Nanobody variants against the DNA polymerase III chi subunit

The target is the DNA polymerase III chi subunit from Maricaulales: MSDVASETSGPDYWFYHLEGSTLEGVLPDLLEKSLSRGWRVLVKLPPDKQKQFDDHLWTFRDDSFIPHGRDDEPMADWQPVLLSSDIKVATGFDIVFLLDGAEVEISEGVSRVMVMINGRSEQDVSRERGRWKALKAINASLAYYQQNERGRWEKRA

The starting nanobody, numbered sequentially along its chain, is: EVQLVESGGGLVQAGGSLRLFCAASGFTLGDYATAWLRQAPGKRREWVAYINVKDRTWYADSVRDRFTISRDNAKNTVSLQMNSLKPEDTAIYFCAAYREEGDDNLLGGPISHHWGQGTQVTVSS

Folding the sequences together gives this model.
């Protein structure tokens, strides 16, 4: 019998502000760590980036692997990490990565949303500051991690 | 001593079955996500089956419906049941286990990787 719990409704939103690293350099490690935690992952991204990231995830390290697939392949519902540009609702995932300003409706069951920010792009930073403000206005659970110019991460909020 | 060891490989006729075992010593395999991968001669290593720490399973398209991955925490093993084997399933099969030990933000902290040495599966036509 479970206790009556006060709840945090909705997921935790973690913003990852890159400065000295590229998304291509950071994302595979984050995905591998997500998988090792037992999470099923959606990576939402623009259509022109899907093949590039798919190819990158197959080859980024010899001693590692990330089981993944794209939403335009057969059996997309069976992939532990799904790369998608077209999904509108993140149903059946534990966590979601939002790349390059991508958006998706967050379904019940998603516990974490990882917002990836290219800190070298003023447009990306401005856009994601807007998203941060909107989420803060509805009392979402938020955290903000930013790389310094040496690539080390610091929690800013 | 930390070890991950595969067993159960061998020669089998097409259409036959084999069961591979991946046994851990020195650590608790149930705390690890575990995969079977294979490498055929002249080919890149590819993942075959995956079981996460919550026992949810995933399969590559080429083996879906023929292979089954399962975990036995009492024996500290993960197994791969391979049915309806085809000559293209011929490969060295590897077991790999992964555990992350960092903060919930996924920053910092190493990922522990353990790999077995591989077991040969040969499917004759």
């Amino acid at each position: 019998m479970s206790d009556v719990a006060s709840e945090t409704s909705g997921p935790d939103y973690w913003f990852y502000h890159l400065e000295g690293s590229t998304l291509e350099g950071v994302l595979p490690d984050l995905l591998e760590k997500s998988l090792s935690r037992g999470w099923r992952v959606l990576v939402k991204l623009p259509p022109d980036k899907q093949k590039q990231f798919d190819d990158h995830l197959w080859t980024f390290r010899d001693d590692s692997f990330i089981p993944h697939g794209r939403d335009d392949e057969p059996m997309a519902d069976w992939q532990p990490v799904l790369l998608s540009s077209d999904i509108k609702v993140a149903t059946g995932f534990d966590i979601v990565f939002l790349l390059d300003g991508a958006e998706v409706e967050i379904s019940e069951g998603v516990s974490r949303v990882m917002v990836m920010i290219n800190g070298r792009s003023e447009q990306d930073v401005s856009r994601e500051r807007g998203r941060w403000k909107a989420l803060k206005a509805i009392n979402a659970s938020l955290a903000y991690y930013q790389q310094n110019e040496r690539g080390r991460w610091e929690k800013r909020a | 001593e930390v070890q991950l060891v595969e067993s159960g490989g061998g020669l089998v006729q097409a259409g036959g079955s084999l069961r591979l075992f991946c046994a851990a010593s020195g650590f608790t395999l149930g705390d690890y996500a575990t995969a079977w991968l294979r490498q055929a001669p002249g080919k890149r290593r590819e993942w075959v089956a995956y079981i996460n720490v919550k026992d949810r399973t995933w399969y590559a398209d080429s083996v879906r419906d023929r292979f089954t991955i399962s975990r036995d925490n009492a024996k500290n093993t993960v197994s791969l049941q391979m049915n309806s084997l085809k000559p293209e399933d011929t490969a060295i099969y590897f077991c790999a286990a992964y555990r992350e030990e960092g903060d919930d933000n996924l920053l910092g902290g190493p990922i522990s990787h353990h790999w077995g040495q591989g077991t040969q599966v040969t499917v004759s036509s």

All effects on binding described here, like the structures behind them, are computed predictions and not laboratory measurements.

What happens when the binder changes from W to D at position 58, in CDR2?

Prediction: The modelled interaction gets weaker, and the starting design remains the running best. The tryptophan lies against target R40, W78, Q79 and P80, whereas the mutant cannot be placed reliably. Aspartate probably offers too little nonpolar surface to cover this patch.

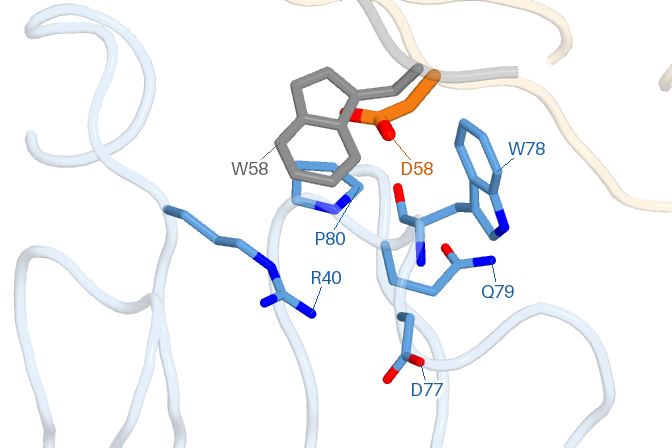
W to D at position 58 near target R40, W78, Q79 and P80, with the old side chain gray, the new one orange and the target's residues blue. These views use one predicted model apiece and draw its polar contacts as dashes; the text counts only contacts that most of the models share.

How does L to Y at position 106, in CDR3, fare?

Prediction: This mutant comes out behind and is set aside. The leucine nestles among target L30, K33, S34, W39 and M114, with a backbone hydrogen bond to K33. Tyrosine yields no dependable model of the complex, and its larger, hydroxyl-tipped ring may fit this largely nonpolar pocket less well.

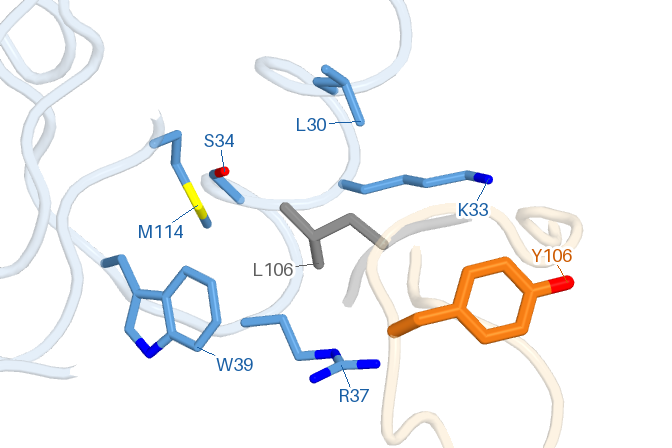
L to Y at position 106, laid onto the earlier design's pose, with target L30, K33, S34, W39 and M114.

What is the effect of D to S at position 104, in CDR3?

Prediction: The modelled binding is essentially unchanged, so aspartate stays. Its salt bridge with target R37 gives way to a backbone hydrogen bond with the same residue. Nearby, binder L106 trades its packing against target K33 and W39 for Y145, and binder L107 leaves target Y16. The loop seems able to adjust to losing this charge.

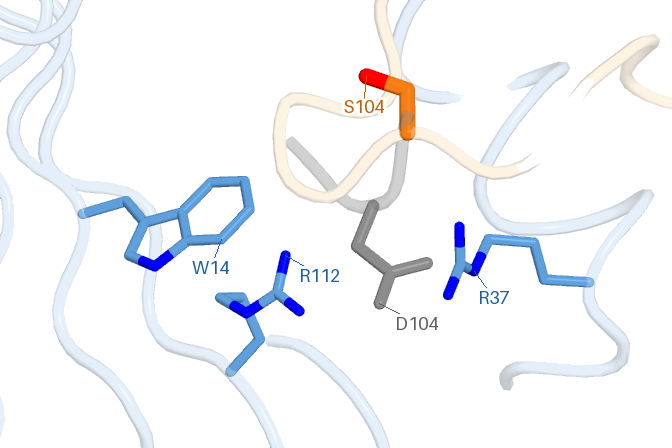
D to S at position 104, with target W14, R37 and R112.

What about D to E at position 103, next door in CDR3?

Prediction: The mutant is about level by the score and is not carried forward. Aspartate has a backbone hydrogen bond to target R37, while glutamate makes no lasting contact. Binder L106 gains a backbone hydrogen bond to target Y16 and loses touch with W39, so gains and losses may offset each other.

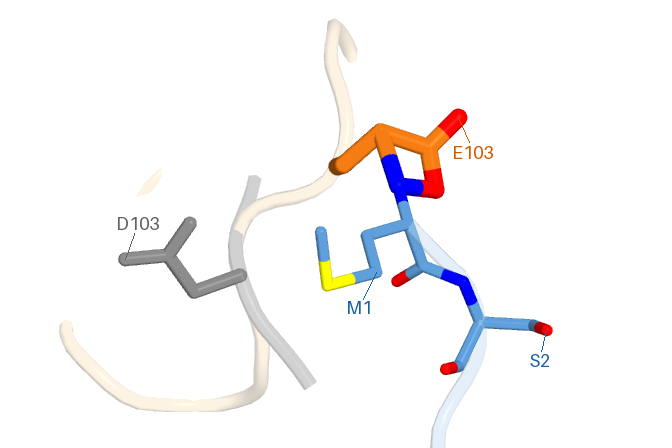
D to E at position 103, with the old binder laid onto the new pose and target M1 and S2 drawn.

How does the same loop respond to G to D at position 102?

Prediction: Modelled binding is reduced, and glycine is kept. Glycine forms a backbone hydrogen bond to target R37, but the mutant's placement is uncertain. Although an acid beside an arginine looks attractive, the loop may depend on a backbone shape that glycine adopts more easily.

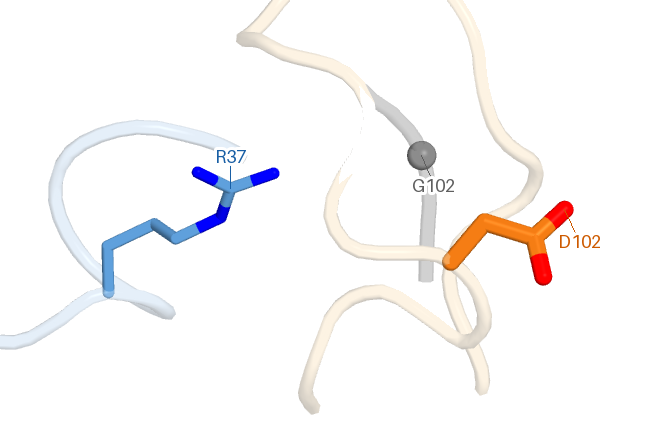
G to D at position 102, laid onto the earlier design's pose beside target R37.

Back in CDR2, what does W to Q at position 58 do?

Prediction: The mutant is inferior by the score, leaving the running best as it is. No trustworthy arrangement emerges to replace the tryptophan's contacts with target R40, W78, Q79 and P80. Since neutral glutamine falls behind just as aspartate does, the missing ring is a likelier cause than charge alone.

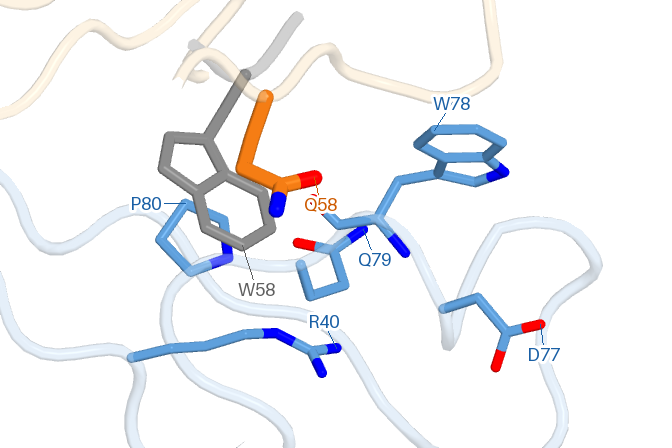
W to Q at position 58, with target R40, W78, Q79 and P80.

And what does W to F at position 58 do?

Prediction: The modelled interaction gets stronger, and this mutant becomes the running best. Phenylalanine keeps the contacts with target Q79 and P80 while giving up R40 and W78, and binder K54 now rests against target G38. A smaller aromatic ring may preserve a flat face for the proline while letting CDR2 settle more closely.

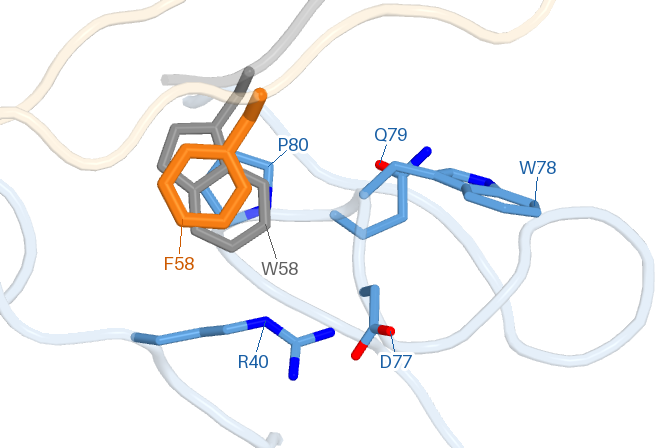
W to F at position 58, with target R40, W78, Q79 and P80.

With binder F58 in place, how does V to N at position 53, also in CDR2, compare?

Prediction: This change is expected to destabilize the complex greatly, so valine stays. Valine leans on target R37, and with asparagine the binder finds no convincing position. An arginine has a nonpolar stem as well as a charged tip, which may explain why a small hydrophobic neighbor suits it better than an amide.

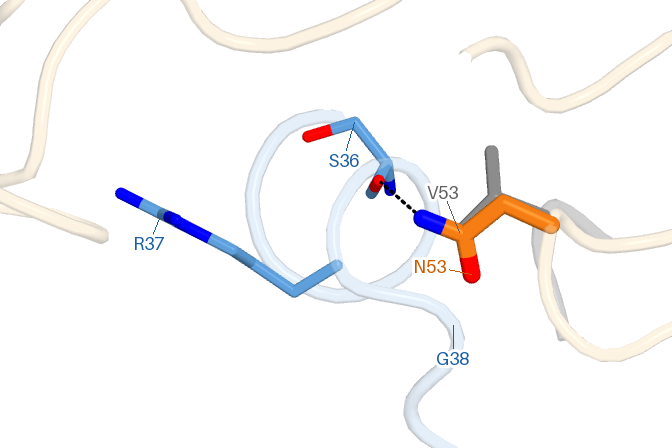
V to N at position 53, with target S36, R37 and G38.

What follows from A to Y at position 35, in CDR1?

Prediction: The mutant comes out roughly even with the running best, and alanine is retained. Alanine touches target F65, whereas tyrosine reaches P67. Binder D104 gains a salt bridge with target R112, but binder Y98, G109 and I111 lose their links to target L35, K33 and E32, respectively. The extra bulk appears to redistribute contacts without a net benefit.

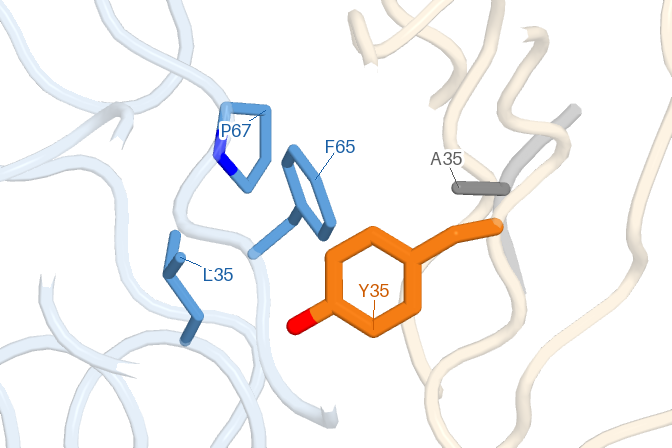
A to Y at position 35, with target L35, F65 and P67.

Where does G to Q at position 109, in CDR3, leave the design?

Prediction: Computed binding is sharply reduced, and the change is dropped. The glycine makes a backbone hydrogen bond to target K33, while the mutant has no well-defined bound arrangement. A side chain here may crowd the lysine or distort the loop.

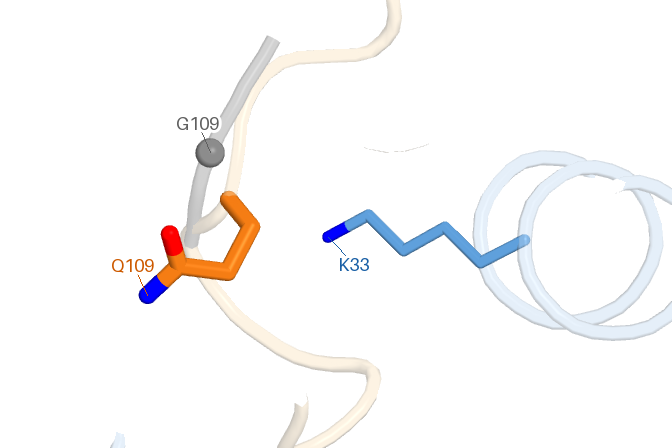
G to Q at position 109, beside target K33.

How does F to M at position 58, in CDR2, turn out?

Prediction: This mutant falls far behind, so phenylalanine remains. The ring sits against target Q79 and P80, and the methionine version cannot be positioned with any certainty. Taken with the other changes here, this suggests that the site calls for a flat aromatic side chain, and that hydrophobicity alone is not enough.

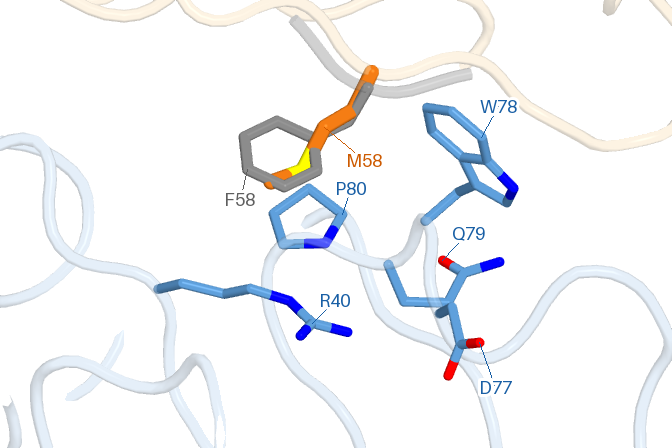
F to M at position 58, with target R40, W78, Q79 and P80.

What comes of E to W at position 100, in CDR3?

Prediction: Modelled binding is improved, making this mutant the running best. Glutamate lies against target K33 and forms a salt bridge with R37, while tryptophan keeps the K33 contact without the bridge. Binder D104 meanwhile gains packing against target W14 and R112, plus a salt bridge with R112. The broad ring may cover the lysine's stem better, or the benefit may come from a shift in the loop.

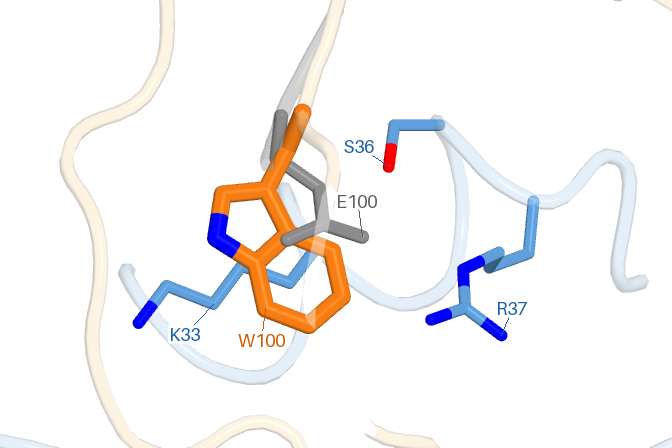
E to W at position 100, with target K33, S36 and R37.

Now that the binder carries F58 and W100, what does L to Y at position 106 do?

Prediction: The modelled interaction gets weaker, and leucine is kept. Here leucine contacts target L30, K33, W39 and M114. Tyrosine retains L30 and W39 and adds W14, S34, R37 and I95, but loses M114 and K33, including the backbone hydrogen bond. Binder G102 also loses its hydrogen bond to target R37, and binder D104 its packing against target W14 and R112. The larger ring seems to fit only at the expense of the surrounding loop.

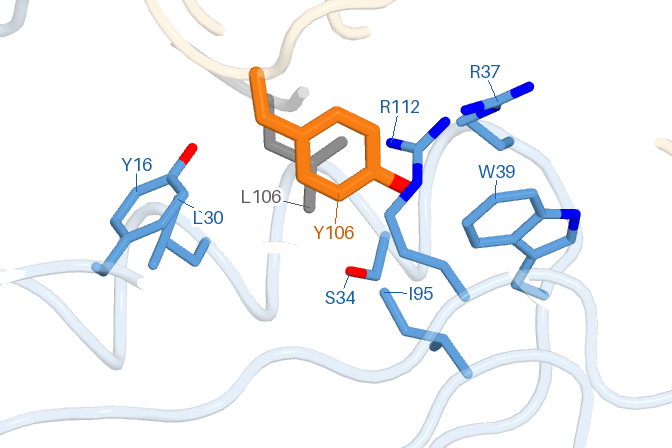
L to Y at position 106, with target L30, S34, R37, W39 and I95.

What is the result of Y to M at position 98, in CDR3?

Prediction: The mutant is superior by the score and becomes the running best. Tyrosine touches target E32, L35, S36 and F65, and methionine keeps all but S36. Binder D103 also gains a backbone hydrogen bond to target R37. A flexible nonpolar chain may fit beside target L35 and F65 more comfortably than a rigid ring.

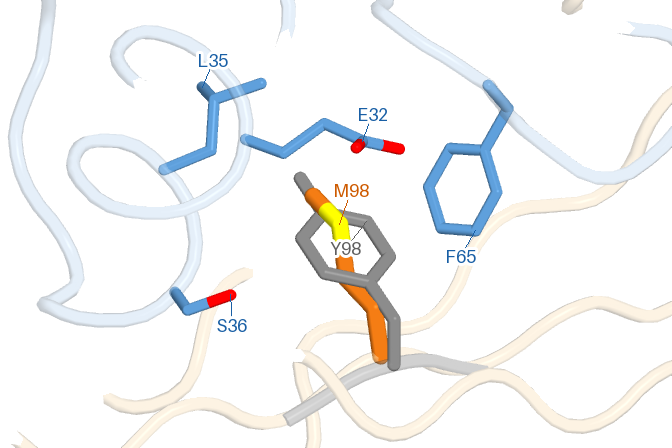
Y to M at position 98, with target E32, L35, S36 and F65.

How does Y to Q at position 59, in CDR2, perform?

Prediction: Computed binding is about unchanged, and tyrosine stays. It only grazes target W78 and Q79, and glutamine just brushes W78, so this side chain probably contributes little to the interface.

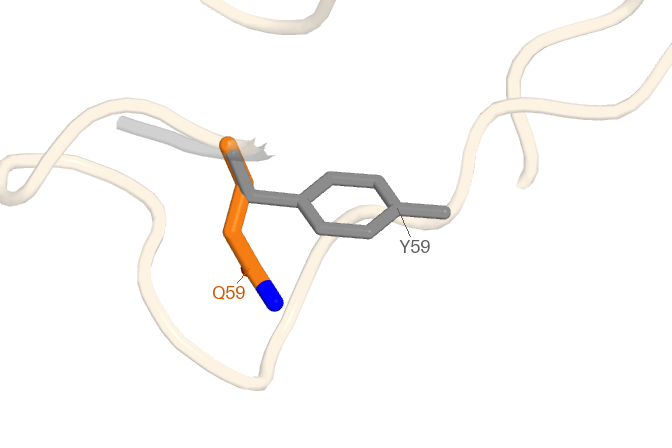
Y to Q at position 59, with no target residue near enough to be drawn.

Which design is best overall?

Prediction: The nanobody combining W to F at position 58, Y to M at position 98 and E to W at position 100 comes out far ahead of the start, with a confidently modelled interface. Its sequence is: EVQLVESGGGLVQAGGSLRLFCAASGFTLGDYATAWLRQAPGKRREWVAYINVKDRTFYADSVRDRFTISRDNAKNTVSLQMNSLKPEDTAIYFCAAMRWEGDDNLLGGPISHHWGQGTQVTVSS

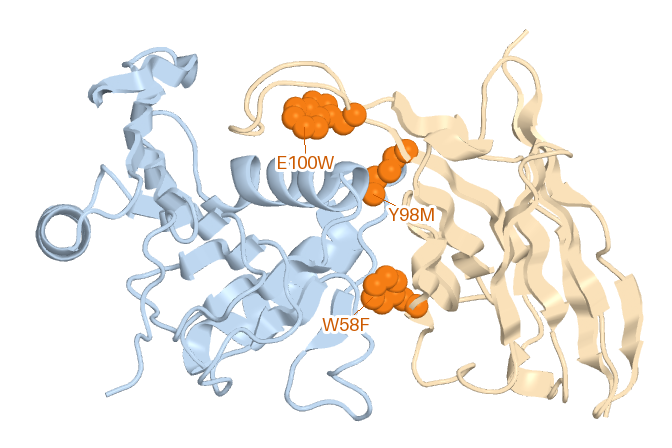
The whole final complex, with the target pale blue, the binder pale orange and the side chains that differ from the start as orange spheres.

What does this target want from a binder?

The predictions favor a compact aromatic ring at binder position 58 against target Q79 and P80, a flexible nonpolar chain at 98 beside target L35 and F65, and a broad ring at 100 over target K33 and R37. They also favor keeping valine at 53, glycine at 102 and 109, and leucine at 106 in the pocket lined by target K33, W39 and M114. Binder W47 and Y50 cover target P67 and P80, and binder L107 meets target Y16, Y145 and W153, though no mutant tests these positions.

The changes to avoid, according to the predictions, are a nonaromatic residue at binder position 58, asparagine at 53, tyrosine at 106, and the side chains tried in place of the two CDR3 glycines. Those tried at 35, 59, 103 and 104 make little difference. Overall, a fit that leaves the loops well seated appears to matter more than sheer bulk or any single salt bridge to target R37.